# Designing a minibinder against a CBM6 domain-containing protein

The target was a CBM6 domain-containing protein from a Myxococcales bacterium, possibly just one domain of it. Its site was a face of β-strands, rich in aromatic side chains and bordered by loops. All structures here were modeled, so every effect on binding is a prediction rather than a measurement.

Target sequence: MATKANFEVIWFYQHLGDNEGDLPTNAQWEGDATSERVFHIEGRPTGTGYITLQVYDVEQNDHQIKINGRFLPGYDIRPSGTKTWATWTDVIEHDVLRQGRNTIQIVRNRSDHDNFIIDNVIVHWKEQG

Starting binder: DDDDEDDDEDDELKEMLKERVAHMLAAILHAMAAFADEDDEDEEVAEEIRQLYNFLLNINAATNLSDVENAEQAFRQRIQKALRRFKERRRAQ

Structure prediction before any mutation:
Amino acid sequence: MATKANFEVIWFYQHLGDNEGDLPTNAQWEGDATSERVFHIEGRPTGTGYITLQVYDVEQNDHQIKINGRFLPGYDIRPSGTKTWATWTDVIEHDVLRQGRNTIQIVRNRSDHDNFIIDNVIVHWKEQG
Amino acid sequence: DDDDEDDDEDDELKEMLKERVAHMLAAILHAMAAFADEDDEDEEVAEEIRQLYNFLLNINAATNLSDVENAEQAFRQRIQKALRRFKERRRAQ
């Protein structure tokens, strides 16, 4: 019974925020949340996984990551700095990813006026079979 | 002085897109490296990495916004094709 690493790239490049004109970018405006994206896991995910996120112009805390309808706990997308890219990593706890169809969406903190881009997101996991 | 308004906005977008490609490449190389440790090292992986690096150099050499935008789109399409091929080699899971 061997486990193997795998990953999936989720291509967003979407502007979240409360003001479409706030960033001089060519990203797609989505407002409060990204489009919901679907990805497939062929084997049975085991253990913890992780996610890397590329973000631009994040100035406030507490934007959230939702996988399979569940918000990842506690550790949200951190500030990247004004007009600055950052790549962040978060843990995906066991039992979050599932064999077959999975969904992912980024949801902004609506209590702030932050305008930012969420770009490529890469989900990493280990799987059996 | 009078030439830093529209040029500043185009320059910011050009630099943002060039930096985007660099961050995208770094994240993809990380994922490929983690994936390749379970497969043998071969020249096809090294060639894909060289080709992606050459694309980054071409994007960095671009001087106008339209060329940067077109190069970024081409780079993204090439990454998606490379990733598909790379994962298909993993067929005996």

The 93-residue binder met the site with helices 1 and 3. Each variant was made from, and compared with, the best design so far, called the template. All mutations were in the binder.

## 1. L83Q

Leu83, in helix 3, lay against the target's Phe7 and Val9. Replacing it was predicted to boost binding, and this variant became the template. Gln83 kept both contacts and hydrogen-bonded to target Glu8. Glutamine probably suited this strand because its carbons can pack while its amide reaches polar groups.

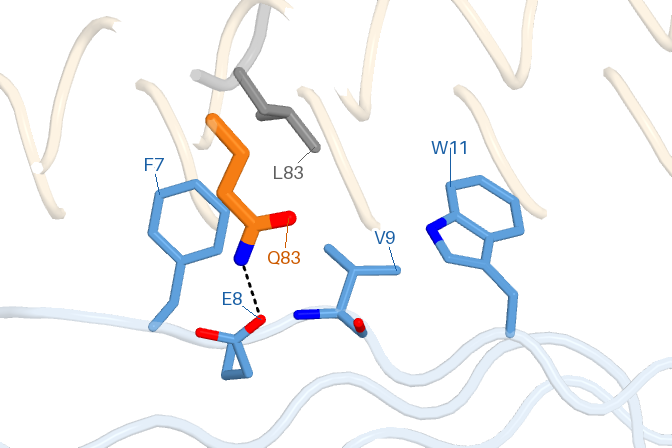
L83Q beside target Phe7, Glu8, Val9 and Trp11, with the old side chain gray, the new one orange and target residues blue. Here and below, any dashes link polar atoms that lie close in one sampled model; the text counts only contacts that most of the models share.

## 2. L13W, H30W, K87F

In helix 1, Leu13 grazed the target's Thr25 loop and His30 hydrogen-bonded to its Tyr50. Lys87, in helix 3, bonded to target Asn6, Glu8 and the Phe7 backbone. Predicted binding fell sharply, and no reliable complex emerged. Phenylalanine cannot replace lysine's polar bonds, though either bulky tryptophan could also have interfered.

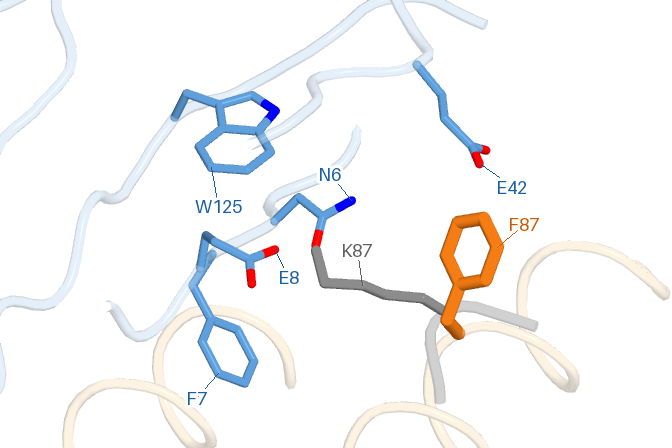
K87F, overlaid on the template's pose, near target Asn6, Phe7 and Glu8.

## 3. E19Y, H23Y, R90M

Glu19 brushed target Trp85, while His23 rested on Trp85 and Ala86 and hydrogen-bonded to Thr87. Arg90 held the target's Lys4 and Ala5 backbone. The trio was predicted to diminish binding greatly. Tyr23 bonded to the Trp85 backbone instead, Tyr19 added nothing, and Met90 only skimmed Lys4. Losing arginine's backbone bond may have outweighed relief from neighboring positive charges.

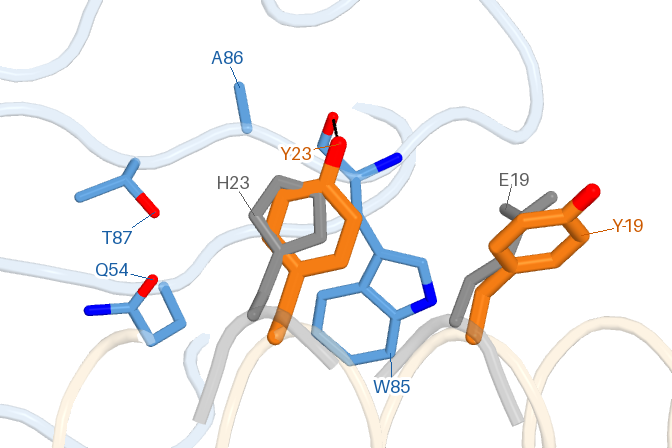
H23Y and E19Y near target Trp85, Ala86 and Thr87.

## 4. E19R, M24Y, R91K

Glu19 sat at the edge of target Trp85, Met24 touched Trp11 and Asn120, and Arg91 formed a salt bridge with Glu42. Together the mutations were predicted to boost binding, giving a new template. Tyr24 extended the packing to target Gln54, Lys91 kept the bridge, and Arg19 stayed peripheral. Broader packing might have helped, but no mutation was tested alone.

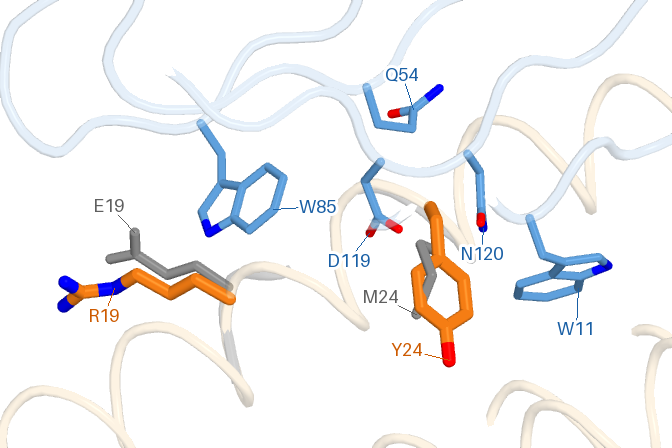
M24Y and E19R near target Trp11, Gln54, Trp85 and Asn120.

## 5. H30F, E69I, K87E

His30 now just reached target His124, Glu69 hydrogen-bonded to Asn26, and Lys87 gripped Glu8 and the Phe7 backbone. Modeled binding dropped steeply, leaving the binder's placement uncertain. Glu87 would plausibly repel target Glu8, although the other mutations also removed polar groups.

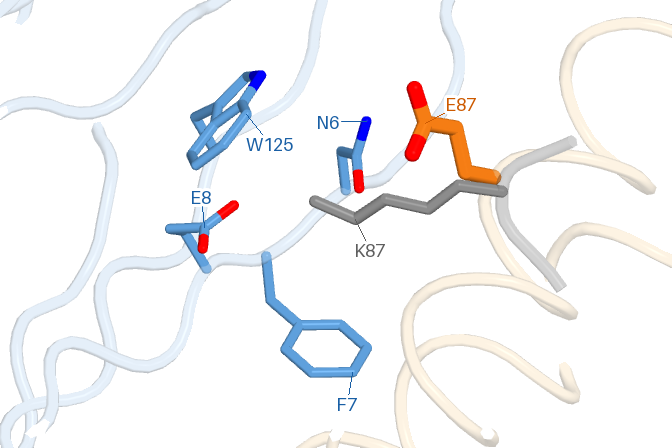
K87E near target Asn6, Phe7 and Glu8.

## 6. R19Q, Y24S, E38S

Arg19 skimmed target Trp85, and Tyr24 covered Trp11, Gln54 and Asn120. Glu38, in a binder loop, bonded to target Lys126 and the backbone of Lys4 and Ala5. This set was predicted to boost binding and became the template. Ser24 hydrogen-bonded to target Asn120, Gln19 remained marginal, and Ser38 made no lasting contact. Binder Gln83 gained a bond to the target's Val9 backbone. The new hydrogen bonds may have compensated, and bulk at position 24 appeared dispensable.

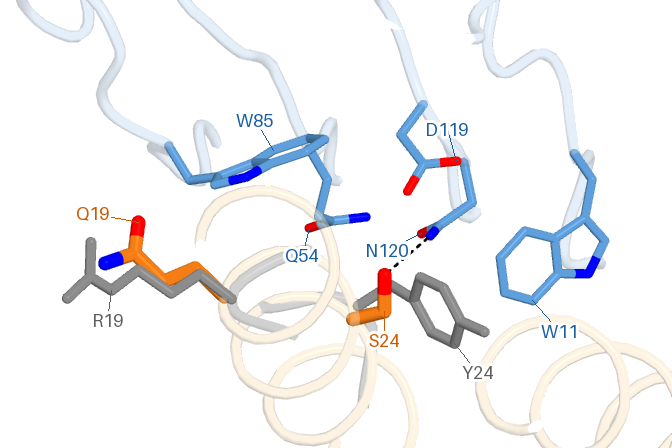
Y24S and R19Q near target Trp11, Trp85 and Asn120.

## 7. D6E, E9F, F35A

Asp6 and Glu9, early in helix 1, had no stable partners, whereas Phe35 lay on target Asn6 and Phe7. A large loss of binding was predicted. Glu6 and Phe9 stayed unengaged, Ala35 touched target Ala5 and Phe7, and binder Gln83 and Lys87 lost their backbone bonds. Removing the ring may have loosened this end of the interface.

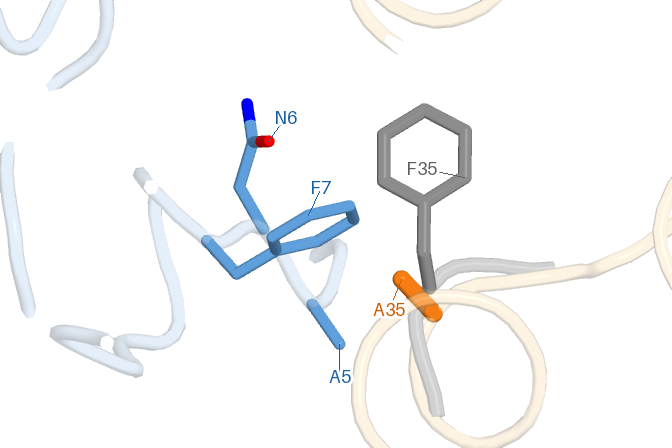
F35A beside target Ala5, Asn6 and Phe7.

## 8. E12A, M16Q, Q83V

Glu12 paired with target Lys83, and Met16 nestled among Thr25, Tyr56 and Trp85. Binder Gln83 spanned the target strand from Phe7 to Val9. The combination was predicted to diminish binding severely. Ala12 lost the salt bridge, Val83 reached only Phe7, and Gln16 traded some packing for hydrogen bonds to target Pro24 and Thr25. Any of these losses could have contributed.

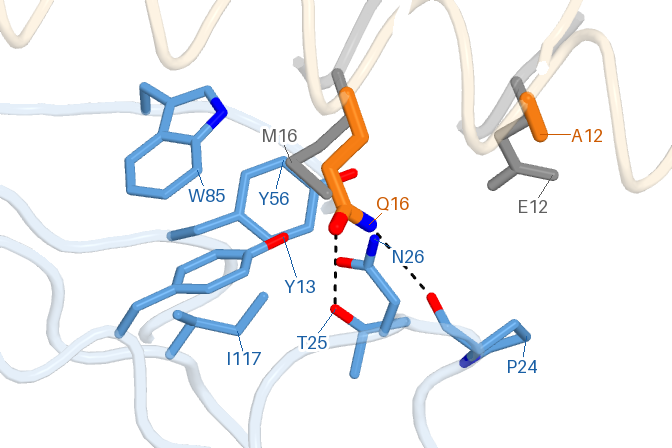
M16Q and E12A near target Pro24, Thr25, Tyr56 and Trp85.

## 9. M16Q, H23K, D39V

Met16 and His23 both leaned on target Trp85, while Asp39 in helix 2 had no regular partner. Computed binding was much weaker, with no dependable arrangement. Making both neighbors of Trp85 more polar may have disrupted that patch.

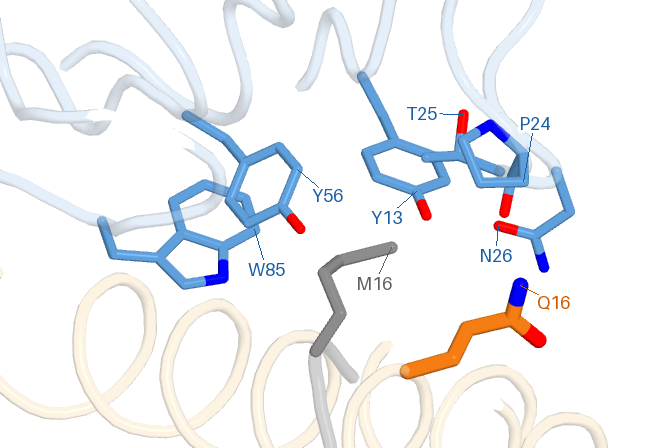
M16Q, overlaid on the template's pose, among target Thr25, Tyr56 and Trp85.

## 10. M16Q, H23K, Q51E

The same two Trp85 contacts were mutated, now with the unengaged Gln51 of helix 2. Again the variant was predicted to diminish binding greatly, and the model could not place it confidently. The repeat pointed toward the shared pair rather than helix 2.

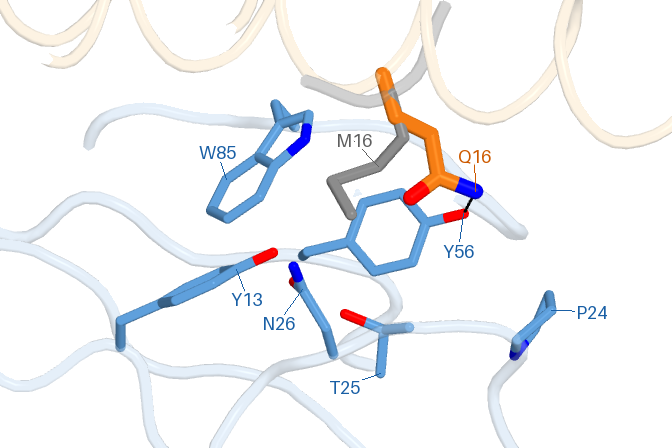
M16Q among target Thr25, Tyr56 and Trp85.

## 11. E9F, H23K, F35A

Glu9 was free of the target, His23 touched its Trp85, and Phe35 covered its Asn6 and Phe7. Predicted binding declined heavily. Phe9 found target Pro24 and Lys23 stayed on Trp85. As in variant 7, Ala35 came with lost backbone bonds from helix 3, suggesting that the ring supported them.

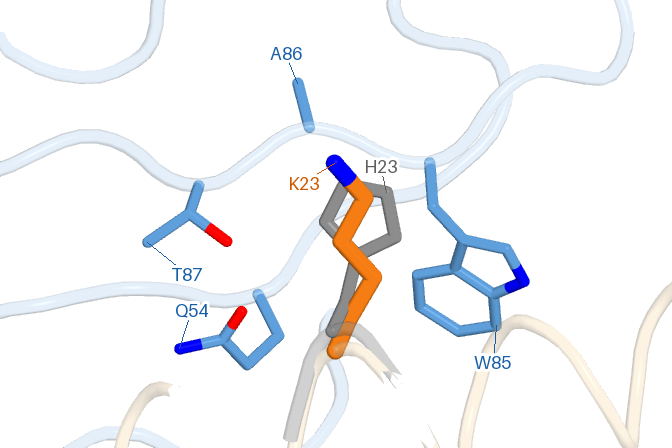
H23K near target Trp85, Ala86 and Thr87.

## 12. E9F, H23K, E72Q

Of these residues, only His23 had a steady target partner, Trp85. The variant was predicted to diminish binding drastically. Lys23 retained that contact, Phe9 and Gln72 made none, and binder Gln83 lost its bond to the target's Val9 backbone. Since Phe35 was intact, its removal need not explain the losses in other E9F variants.

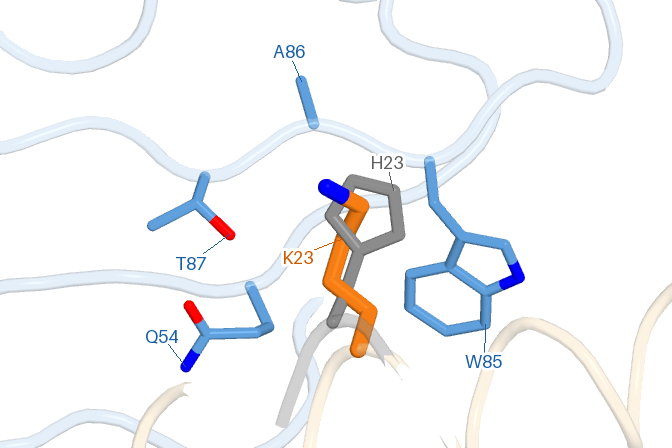
H23K beside target Gln54 and Trp85.

## 13. S24Q, R76Q, K91R

Ser24 bonded to target Asn120, Arg76 lay on Trp11, and Lys91 paired with Glu42. The mutations were predicted to diminish binding. Gln24 switched to target Asp119, while Gln76 and Arg91 kept their partners. Binder Ile28 left Trp11 and Lys87 lost its backbone bond, so a small shift in fit may have been responsible.

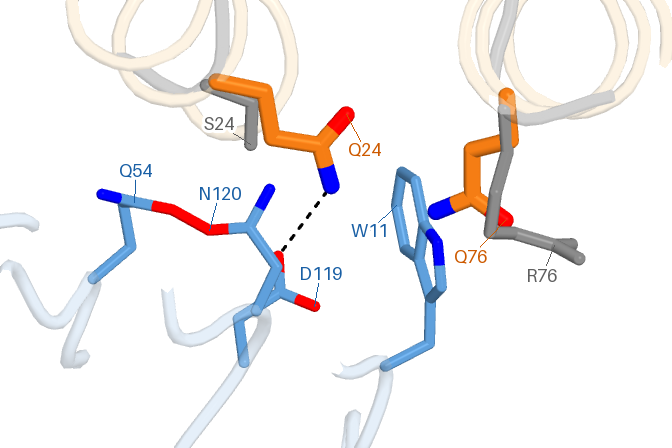
S24Q and R76Q near target Trp11, Asp119 and Asn120.

## 14. Q19E, Q80E, Q83I

Gln19 grazed target Trp85, Gln80 touched Trp11, and Gln83 hydrogen-bonded to Glu8 and Val9. Weaker binding was predicted. Glu19 remained peripheral and Glu80 hydrogen-bonded to Trp11, but Ile83 touched only Phe7. Isoleucine's inability to replace the amide's bonds was a likely contributor.

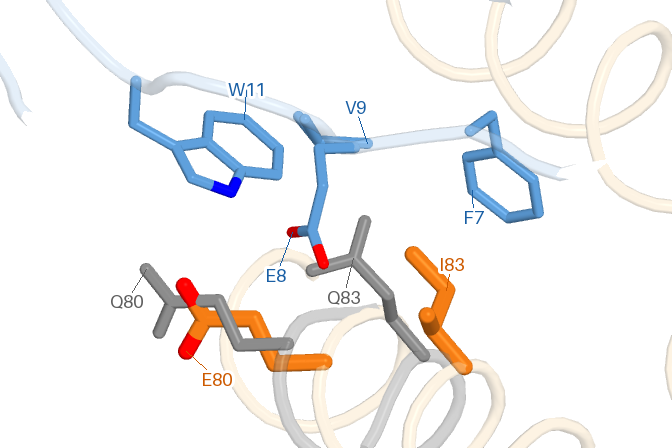
Q83I and Q80E near target Phe7, Glu8, Val9 and Trp11.

## 15. D37N

Asp37, in a binder loop, made glancing contact with target Thr3 and Lys4. Neutralizing it was predicted to diminish binding. Asn37 had no stable partner, and although binder Ser38 engaged the target, Gln83, Lys87 and Lys91 each lost a polar interaction. Attraction to target Lys4 may have mattered, but the local contacts explained little.

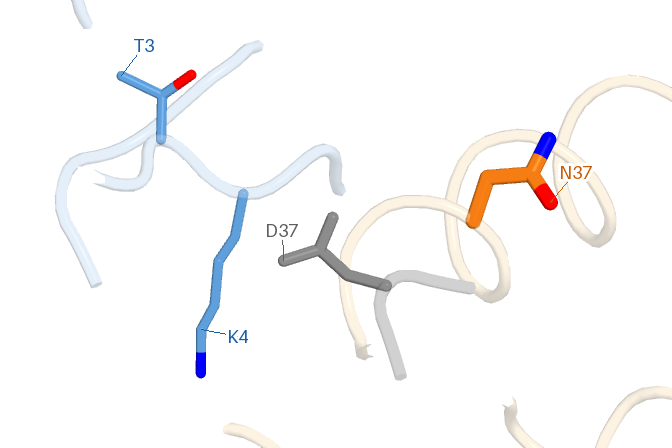
D37N near target Thr3 and Lys4.

## 16. M16W, I28V, D37E

Met16 sat among target Thr25, Tyr56 and Trp85, Ile28 touched Trp11, and Asp37 brushed Thr3 and Lys4. Modeled binding weakened. Trp16 additionally reached target Tyr13 and Ile117, but the shorter Val28 left Trp11, Glu37 was unengaged, and binder Glu12 lost its salt bridge. The extra packing apparently did not offset these losses.

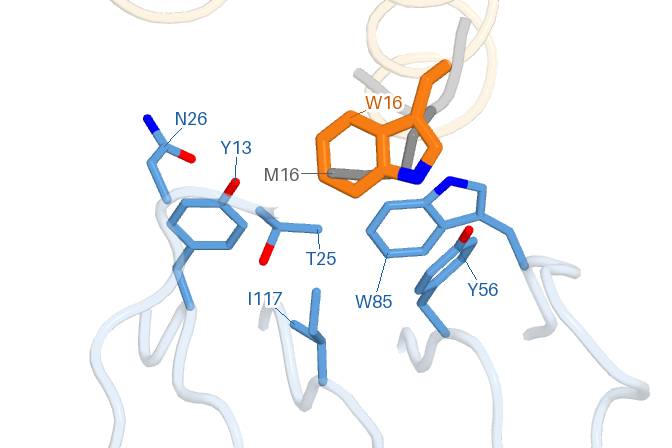
M16W among target Tyr13, Thr25, Tyr56, Trp85 and Ile117.

## 17. H23K

His23 rested against target Trp85. On its own, this mutation was predicted to diminish binding. Lys23 still touched Trp85, so contacts gave no clear explanation, though a compact ring may fit better than a flexible, charged chain. The loss was smaller than in variants 9 to 12, implying that their other mutations added harm.

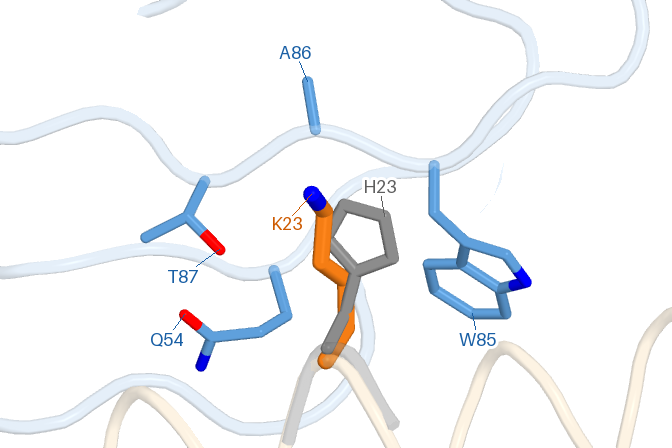
H23K against target Trp85.

## 18. A31Y

Ala31 faced target Phe7. Enlarging it was predicted to diminish binding greatly. Tyr31 reached target Thr52, Ile122 and His124 instead, even hydrogen-bonding to Thr52, while binder Gln83 lost its bond to the Val9 backbone. The ring was probably too large to let the helices sit as before.

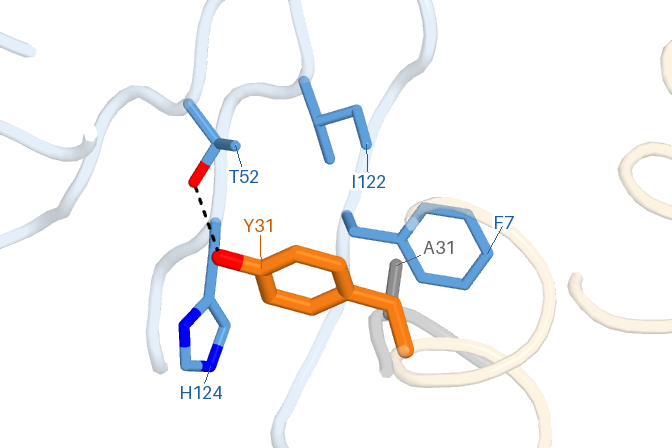
A31Y near target Phe7, Thr52, Ile122 and His124.

## 19. E12A, I79M, Q83I

Glu12 paired with target Lys83, Ile79 lay on Trp11, and binder Gln83 bonded to Glu8 and Val9. Predicted binding suffered a large drop. Met79 stayed on Trp11 and Ile83 touched Phe7 and Val9, but the salt bridge and amide bonds vanished. As in variant 8, losing both may have been costly.

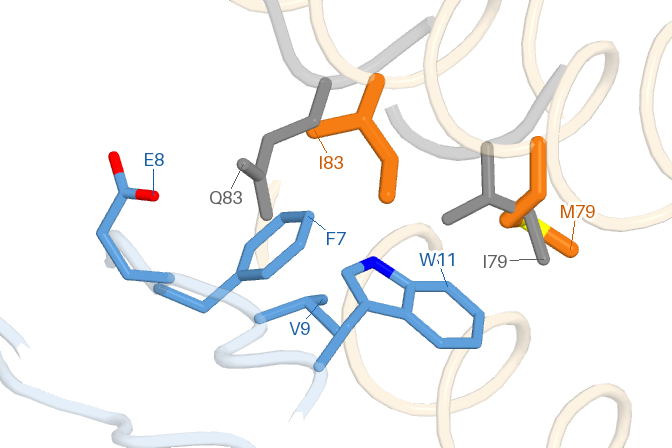
Q83I and I79M near target Phe7, Glu8, Val9 and Trp11.

## What the predictions favor

Variant 6 was the best design, carrying E19Q, M24S, E38S, L83Q and R91K. It was predicted to bind far better than the start, with a confidently modeled interface.

Final binder: DDDDEDDDEDDELKEMLKQRVAHSLAAILHAMAAFADSDDEDEEVAEEIRQLYNFLLNINAATNLSDVENAEQAFRQRIQKAQRRFKERRKAQ

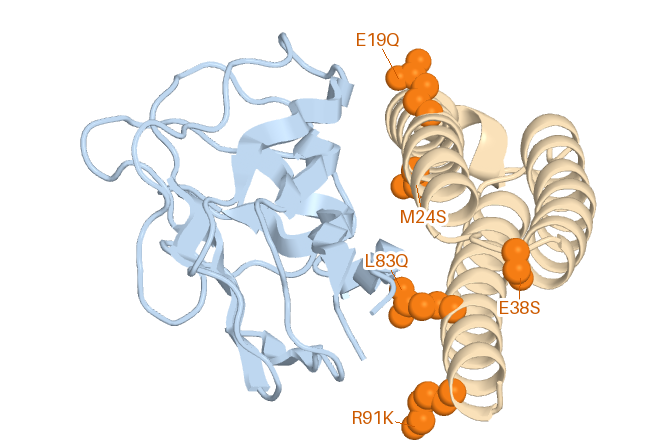
The final complex, with the target pale blue, the binder pale orange and side chains that differ from the start as orange spheres.

Single mutations gave the clearest evidence. The predictions favored glutamine at binder position 83 for packing and hydrogen bonding along the target's Phe7–Val9 strand, a small alanine at 31, histidine at 23 and aspartate at 37.

Combined mutations and modeled contacts suggested the rest. The target's aromatics were covered by binder Met16 (on Tyr56 and Trp85), Phe35 (on Phe7), and Ile28, Arg76, Ile79 and Gln80 (on Trp11). Binder Ser24 and Arg90 supplied hydrogen bonds. Binder Glu12, Arg20, Lys87 and Lys91 complemented the charges of target Lys83, Asp119, Glu8 and Glu42, respectively.

The predictions argued against tyrosine at 31, lysine at 23 and asparagine at 37. Less directly, they disfavored branched hydrophobic residues at 83, glutamine at 16 and giving up the salt bridges at 12 and 87. Added bulk offered no dependable gain when existing polar contacts were lost.